Client: The target is an acyl-ACP thioesterase N-terminal hotdog domain-containing protein from Gilvibacter, possibly just one domain of it: MKPQVFEFTVTVASEHIDAQNHVNNLVYLEWCLEAAEKHWSRNATNQLLNEYVWFVLKHEIQYKAQAVLGDQLCLKTWVSSNAGVRSERQYEIYNQNSGKLLVQAKTLWCLLRADSKKPTAIPEEICNLFVDE

The starting minibinder has 64 residues: MLVIEFFSFLDEKGKLKYAVRIEDDNGSYQRELSKEEAKRKFKRFGFPFYESEEEFIDFIENLR

This is the structural model for those sequences.
């Protein structure tokens, strides 16, 4: 069993740029969160989407290089481990044109029941959504 | 390296408070947040935000 890698691309637009003409550091984190949401919603059944929600417990992010307006970025994300109520997700963001690694990040996620908002142990069914045979 | 953690806690009187902890290569720093700022920031970055002490206590009791 190996982690399933989810990929998507974004194009850097003017709304992402700070006063220094580089992508705002927190925008990278927002893209990571978007990737995690897309990966979950693509793989989960409607029943799972209605029964469970995810909240963040911690972000760790390393900025390796910067991106500028018009850059095409490739973001990769995968679940690296699950333990109890917690799931660790990793991210890498590359500049598509240069191949350069821009960002490495980790998020510690917590699974909750949607109705009670209480943390719950991650069912094997959910763990299996993020692995390839 | 930047580590960002938004969190809730109870003060000595049992009142719900909010904070952010940031760790980077230069050290660690922690700052209390107003309820209004915490509500915006927690949601923006995916962290759980609870308005009542009861809801928060239920969360931490099930976080094992």
């Amino acid at each position: 069993m190996k982690p399933q890698v989810f990929e998507f691309t974004v194009t850097v637009a003017s709304e992402h740029i700070d006063a220094q003409n580089h992508v705002n550091n927190l925008v990278y984190l927002e893209w990571c969160l978007e990737a995690a949401e897309k990966h979950w919603s693509r793989n989960a059944t409607n029943q799972l989407l209605n029964e469970y929600v995810w909240f963040v417990l911690k972000h760790e992010i390393q900025y390796k290089a910067q991106a500028v307006l018009g850059d095409q970025l490739c973001l990769k994300t995968w679940v690296s481990s699950n333990a109890g109520v917690r799931s660790e997700r990793q991210y890498e963001i590359y500049n598509q044109n240069s191949g350069k690694l821009l960002v490495q990040a980790k998020t510690l996620w917590c699974l909750l029941r949607a109705d009670s908002k209480k943390p719950t142990a991650i069912p094997e069914e959910i763990c299996n959504l993020f692995v390839d045979e | 390296m930047l580590v960002i953690e938004f969190f809730s806690f109870l003060d000595e009187k049992g009142k719900l408070k909010y904070a952010v902890r940031i760790e980077d290569d230069n050290g660690s720093y922690q700052r209390e947040l107003s309820k209004e700022e915490a509500k915006r920031k927690f949601k923006r970055f995916g962290f759980p935000f609870y308005e009542s002490e009861e809801e928060f206590i239920d969360f931490i009791e099930n976080l094992r």

Where do they meet?

Consultant: The binder's first strand pairs with the target's strand at H59 and I61. Its first helix meets target L26, L29 and E30, and the following loop lies along target F55 to H59. Its second helix reaches target L57, R86, L112, K118 and P119. All structures and outcomes here are computed predictions, not laboratory measurements.

Client: What happens with D58→Y and L63→V, both in the binder's second helix?

Consultant: The design ranks worse than the start. Tyrosine lies against target K118 as aspartate does. Valine still touches target L57 and P119, but leucine's backbone hydrogen bond to target R86 is gone. That may matter, though the two swaps can't be judged separately.

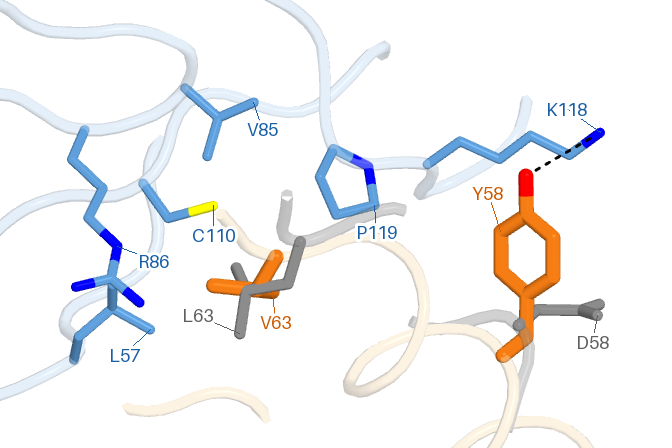
Binder swaps D58→Y and L63→V, old side chains in gray and new in orange, with target residues including L57, R86, K118 and P119 in blue. The close-ups each come from a single predicted structure, whose polar contacts are dashed; the discussion ignores those that don't recur across predictions.

Client: And I4→N in the first strand, with F59→Y in the second helix?

Consultant: Predicted affinity is far lower. In the start, binder I4 makes a backbone hydrogen bond with target H59, and binder F59 rests on target L112 and P119. The new design can't be placed reliably, so there are no contacts to compare. Asparagine is polar and less suited to strands than isoleucine, which could unsettle the pairing.

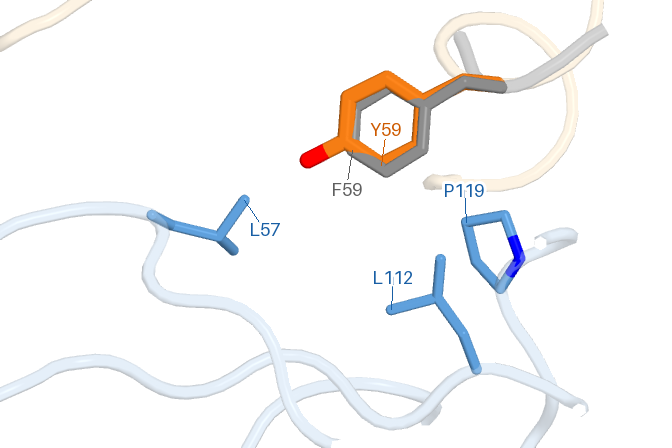
Binder swap F59→Y beside target L57, L112 and P119.

Client: What about L2→S in the first strand, plus L63→F?

Consultant: The predicted effect is negative. Serine keeps the backbone bond to target I61 but loses leucine's packing against target I61 and Y63. Phenylalanine leaves target L57 and the R86 hydrogen bond, lying against target R86, C110 and P119, while binder F59 loses target L112. Lost hydrophobic contact at either end could be responsible.

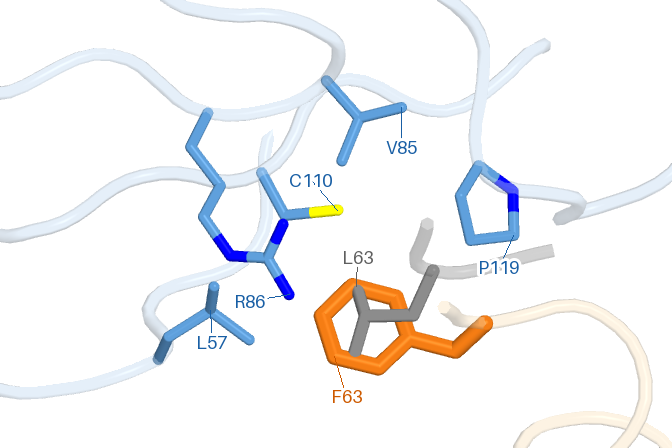
Binder swap L63→F among target L57, R86, C110 and P119.

Client: How does L63→N do alone?

Consultant: It is less likely to bind, by the model. Asparagine retains only target P119, giving up target L57 and the backbone bond to R86. I infer that a small polar side chain is a poor substitute for leucine on this largely nonpolar patch.

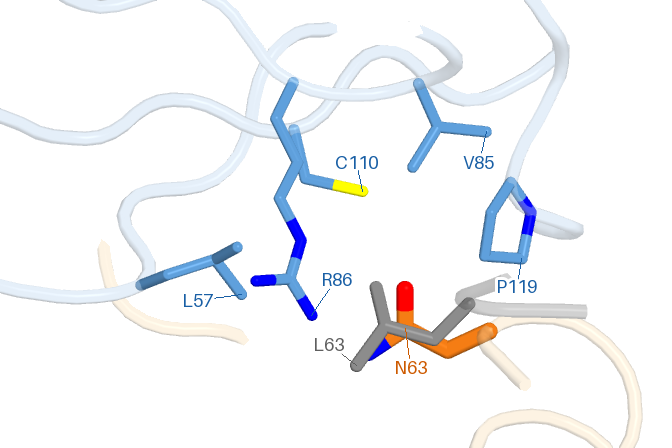
Binder swap L63→N near target L57, R86 and P119.

Client: What do E55→D and N62→G do in the second helix?

Consultant: This design ranks far better and becomes the running best, so both swaps carry forward. Binder position 55 has no lasting target contact with either side chain. Binder N62 leans on target K118 and P119, whereas glycine only grazes target V85 and P119. The contacts don't explain the gain. Glycine might relieve crowding or let the helix end adjust, but neither swap can take the credit alone.

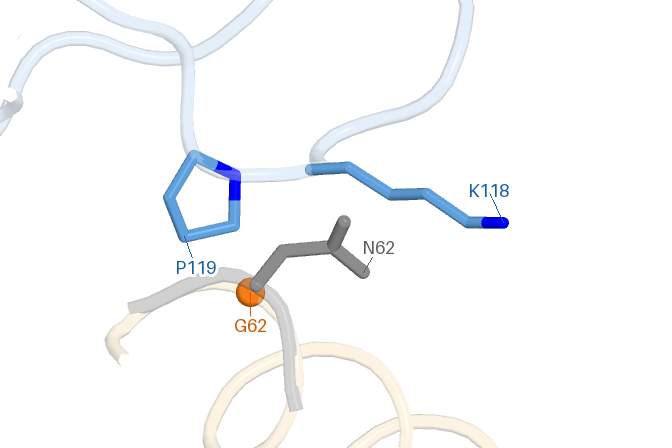
Binder swap N62→G beside target K118 and P119.

Client: On that background, what about L63→Y?

Consultant: The predicted effect is strongly negative. Leucine touches target L57 and P119; tyrosine keeps L57, loses P119 and spreads over target V85, R86 and C110. The bulky ring may fit poorly even though it reaches more of the surface.

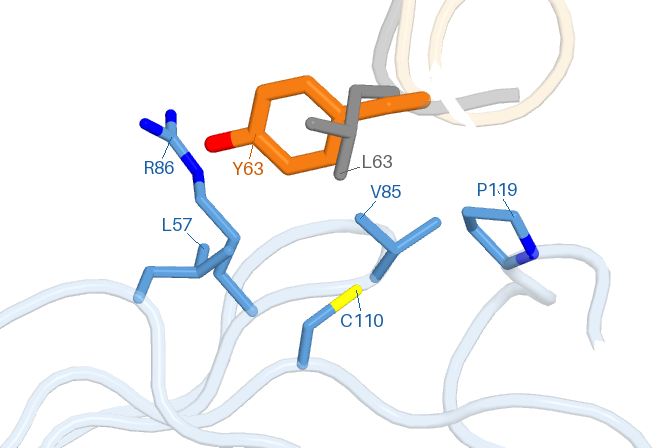
Binder swap L63→Y among target L57, V85, R86, C110 and P119.

Client: And I4→L, in the first strand?

Consultant: Predicted affinity is higher, and the swap joins the running best. The backbone bond to target H59 remains, and leucine now also packs against that histidine. Leucine is the same size as isoleucine but branches farther from the backbone, so the benefit probably comes from shape.

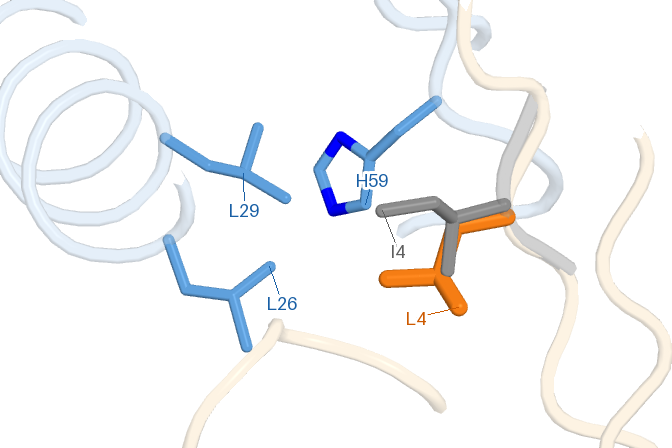
Binder swap I4→L near target L26, L29 and H59.

Client: Suppose P48→F, in the loop after the first helix, comes with L63→V.

Consultant: That ranks far worse. Phenylalanine keeps proline's contact with target F55 and adds target K117, but binder Y50 loses its hydrogen bond to the K117 backbone. Valine holds target P119 and the backbone bond to R86 while losing L57, and binder F59 picks up target L57 and C110. Removing proline may loosen the loop, and valine may be too short; their shares are unclear.

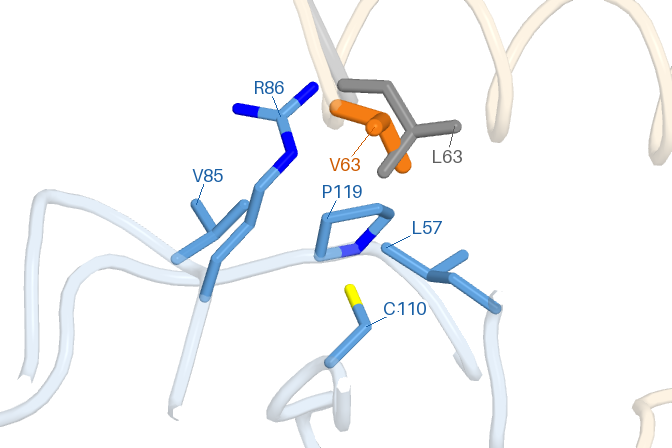
Binder swap L63→V near target L57, R86, C110 and P119.

Client: What about the loop swaps S34→P and Y50→L?

Consultant: By the model, this design is more likely to bind, and both swaps enter the running best. Binder position 34 has no persistent target contact before or after. Leucine at 50 gives up the hydrogen bond to target K117, while binder F59 gains target L57. Proline might stiffen its loop, or leucine might help the second helix settle, but the contacts leave the cause open.

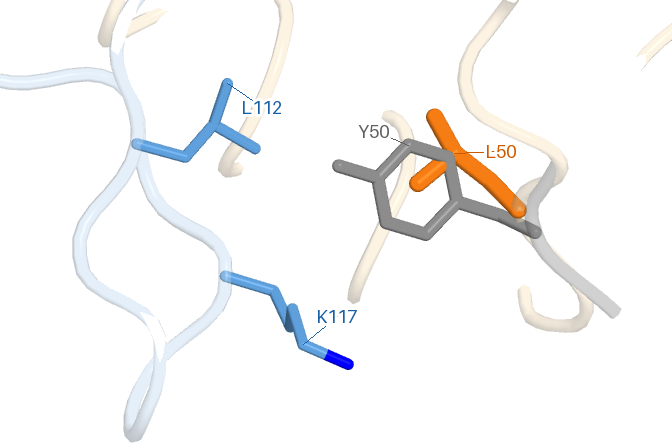
Binder swap Y50→L near target L112 and K117.

Client: How about V3→I in the first strand, with F59→Y?

Consultant: It ranks about the same, so the running best stands. Isoleucine lies against target K58 and E60 just as valine does. Tyrosine keeps target L112 and P119 but loses L57. That tolerance points toward I4→N as the trouble in the earlier pairing, although the background has since changed.

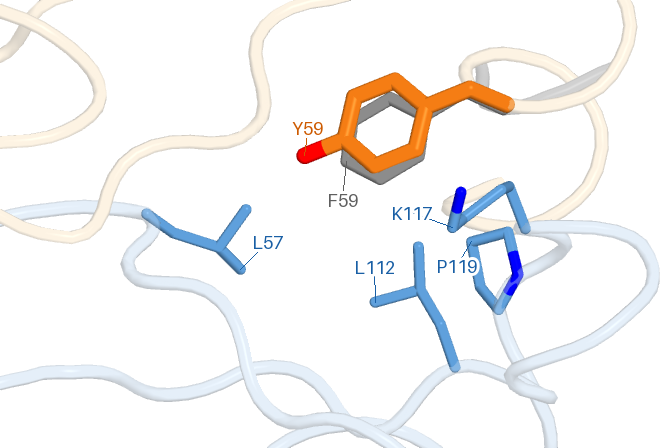
Binder swap F59→Y among target L57, L112, K117 and P119.

Client: And L16→V, in the second strand?

Consultant: Predicted affinity is essentially unchanged, and the swap isn't kept. Neither side chain stays in contact with the target, and both are hydrophobic residues that a strand can accommodate.

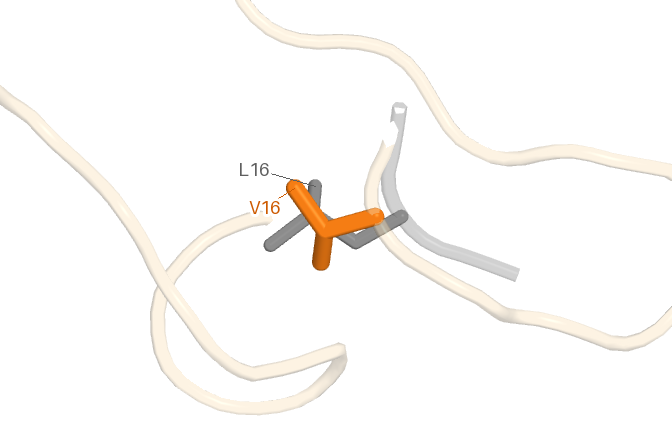
Binder swap L16→V, with no target residue close enough to draw.

Client: What does V3→I do by itself?

Consultant: The predicted effect is neutral, so valine stays. Both residues sit against target K58 and E60, and isoleucine's extra carbon appears to add nothing. This also suggests that F59→Y is close to neutral when paired with it.

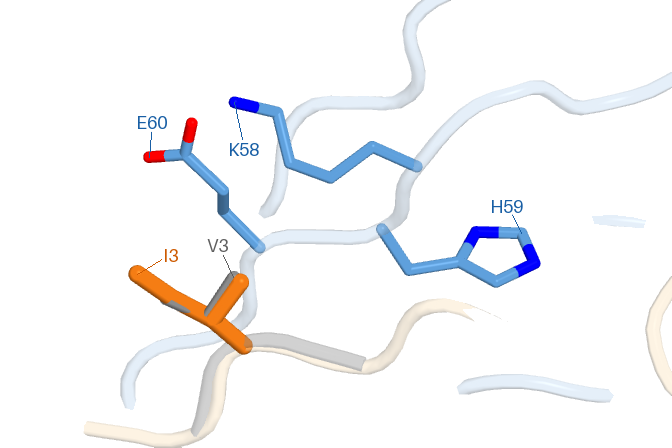
Binder swap V3→I beside target K58, H59 and E60.

Client: What about F47→V, in the loop after the first helix, with L63→Y?

Consultant: The model makes it far less likely to bind. Binder F47 lies along target V56, L57, K58 and H59, whereas valine merely brushes target F55 and V56. Tyrosine keeps target L57 and P119, adds packing against V85, R86 and C110, and hydrogen-bonds to R86. Elsewhere, binder R44, F45 and F59 gain contacts, but binder L4 loses its packing on target H59 and binder F59 loses target L57. The additions apparently don't compensate, and either swap could contribute.

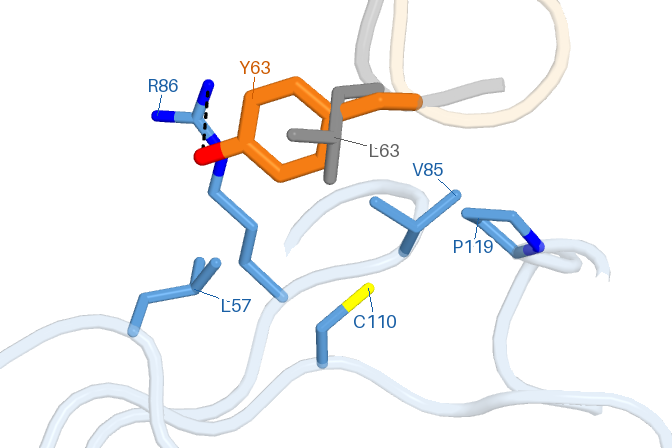
Binder swap L63→Y beside target L57, V85, R86, C110 and P119.

Client: And S28→V in the third strand, with D58→N?

Consultant: Its rank barely moves, and neither swap carries forward. Binder position 28 makes no regular contact either way. Asparagine rests against target K118 as aspartate does, which suggests that the negative charge isn't essential beside this lysine.

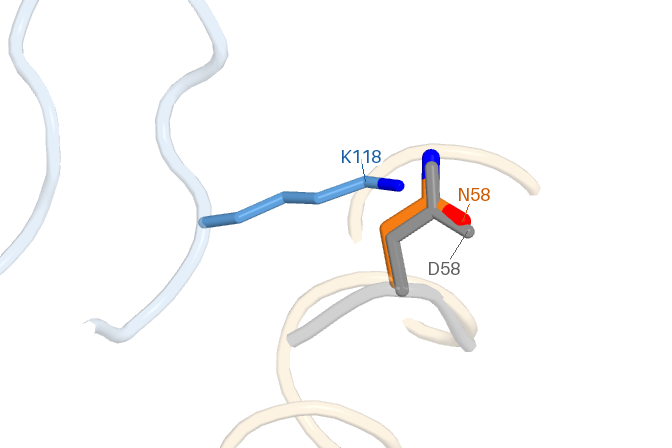
Binder swap D58→N next to target K118.

Client: What happens with F47→V alone?

Consultant: Predicted affinity is lower. Of the stretch that phenylalanine covers, valine reaches only target V56. Binder R44 and F45 gain packing on target L26 and H59 respectively, but binder L4 loses its packing on target H59, and binder L63 loses target L57. The large ring seems both to cover the strand and to help seat other binder side chains.

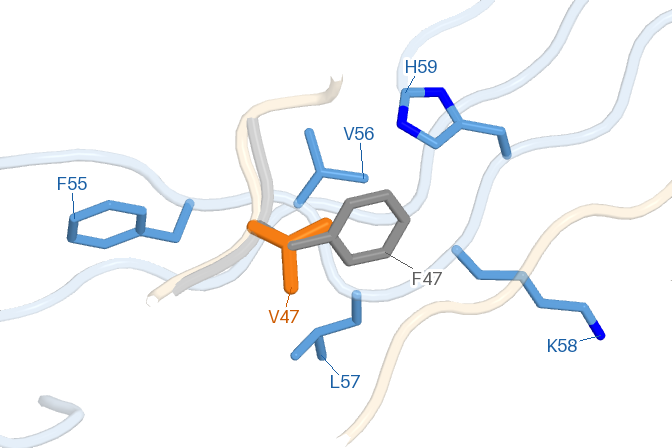
Binder swap F47→V along target F55, V56, L57, K58 and H59.

Client: How does the loop swap S52→K fare with F59→Y?

Consultant: It is about as likely to bind as the running best, by the model, and isn't adopted. Neither serine nor lysine engages the target steadily. Tyrosine again keeps target L112 and P119 without L57, and binder M1 loses target Q62. Either aromatic ring seems acceptable at binder position 59.

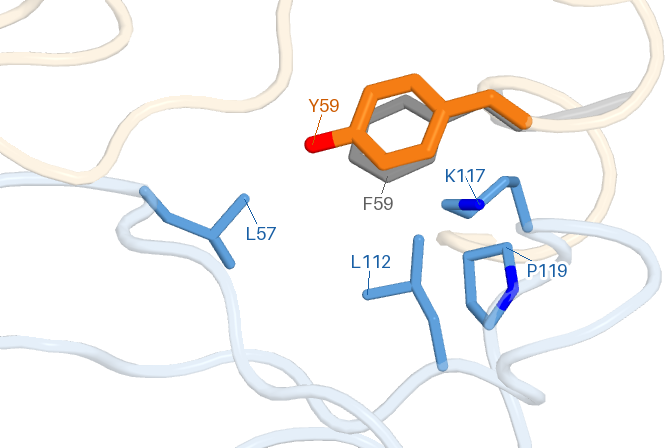
Binder swap F59→Y near target L57, L112, K117 and P119.

Client: What about F45→Y in the first helix, with L63→N?

Consultant: That design ranks worse. Tyrosine preserves phenylalanine's packing against target L26 and L29 and its backbone bond to target H59. Asparagine adds hydrogen bonding to target R86 but loses target L57 and P119. Since L63→N also ranks worse alone, it is the likelier cause; polar bonding apparently doesn't replace leucine's packing.

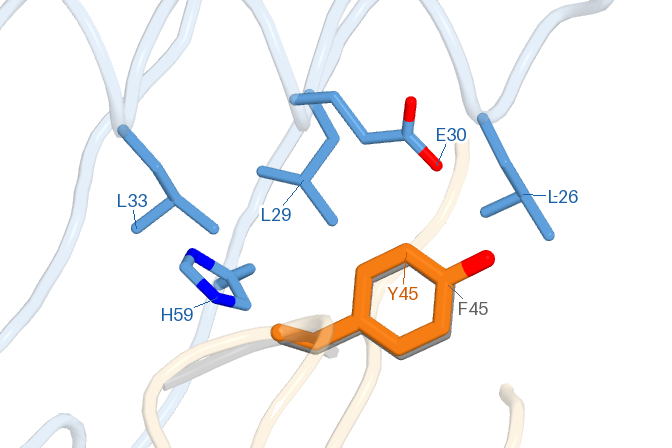
Binder swap F45→Y among target L26, L29, E30, L33 and H59.

Client: And L2→A together with F59→L?

Consultant: Predicted affinity is much lower. Alanine keeps the backbone bond to target I61 but no longer packs against it. Leucine at 59 holds only target P119, losing target L57 and L112, while binder L63 gains target C110. Both swaps shrink hydrophobic side chains at the interface, so either or both may account for the drop.

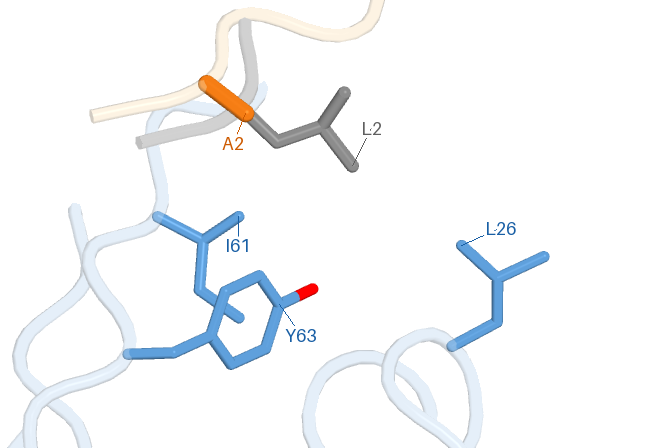
Binder swap L2→A near target L26, I61 and Y63.

Client: Which design is best overall?

Consultant: The one carrying I4→L, S34→P, Y50→L, E55→D and N62→G. It ranks far better than the start, and its interface is predicted with confidence. Its sequence is: MLVLEFFSFLDEKGKLKYAVRIEDDNGSYQRELPKEEAKRKFKRFGFPFLESEEDFIDFIEGLR

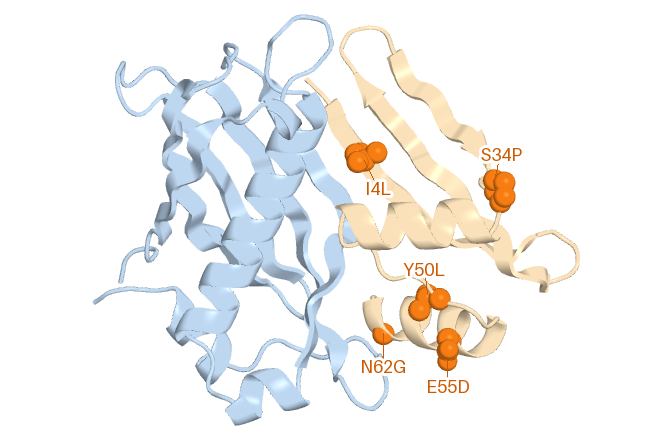
The whole final complex, with the target pale blue, the binder pale orange and side chains that differ from the start as orange spheres.

Client: So what does this target want from a binder?

Consultant: The predictions favor a strand paired with target H59 and I61, supported by well-fitted hydrophobic side chains. On the binder, that means leucine at 2 and 4, and valine or isoleucine at 3. Binder F45 covers target L26 and L29, and the large ring of binder F47 spans target V56 to H59. Binder position 59 suits phenylalanine or tyrosine against target L112 and P119, while 63 suits leucine against target L57 and P119.

The best design also keeps binder P48 against target F55, a salt bridge from binder R44 to target E30, and a backbone bond from binder G46 to target V56, though no swap isolates their value. Binder D55 with G62, and P34 with L50, are favored as pairs despite little direct contact.

The predictions argue against shrinking binder F47 or replacing binder L63, where every design with valine, asparagine, phenylalanine or tyrosine ranks worse. With less certainty, because the swaps come in pairs, they also disfavor small residues at binder position 2, asparagine at 4, phenylalanine at 48 and loss of the aromatic ring at 59.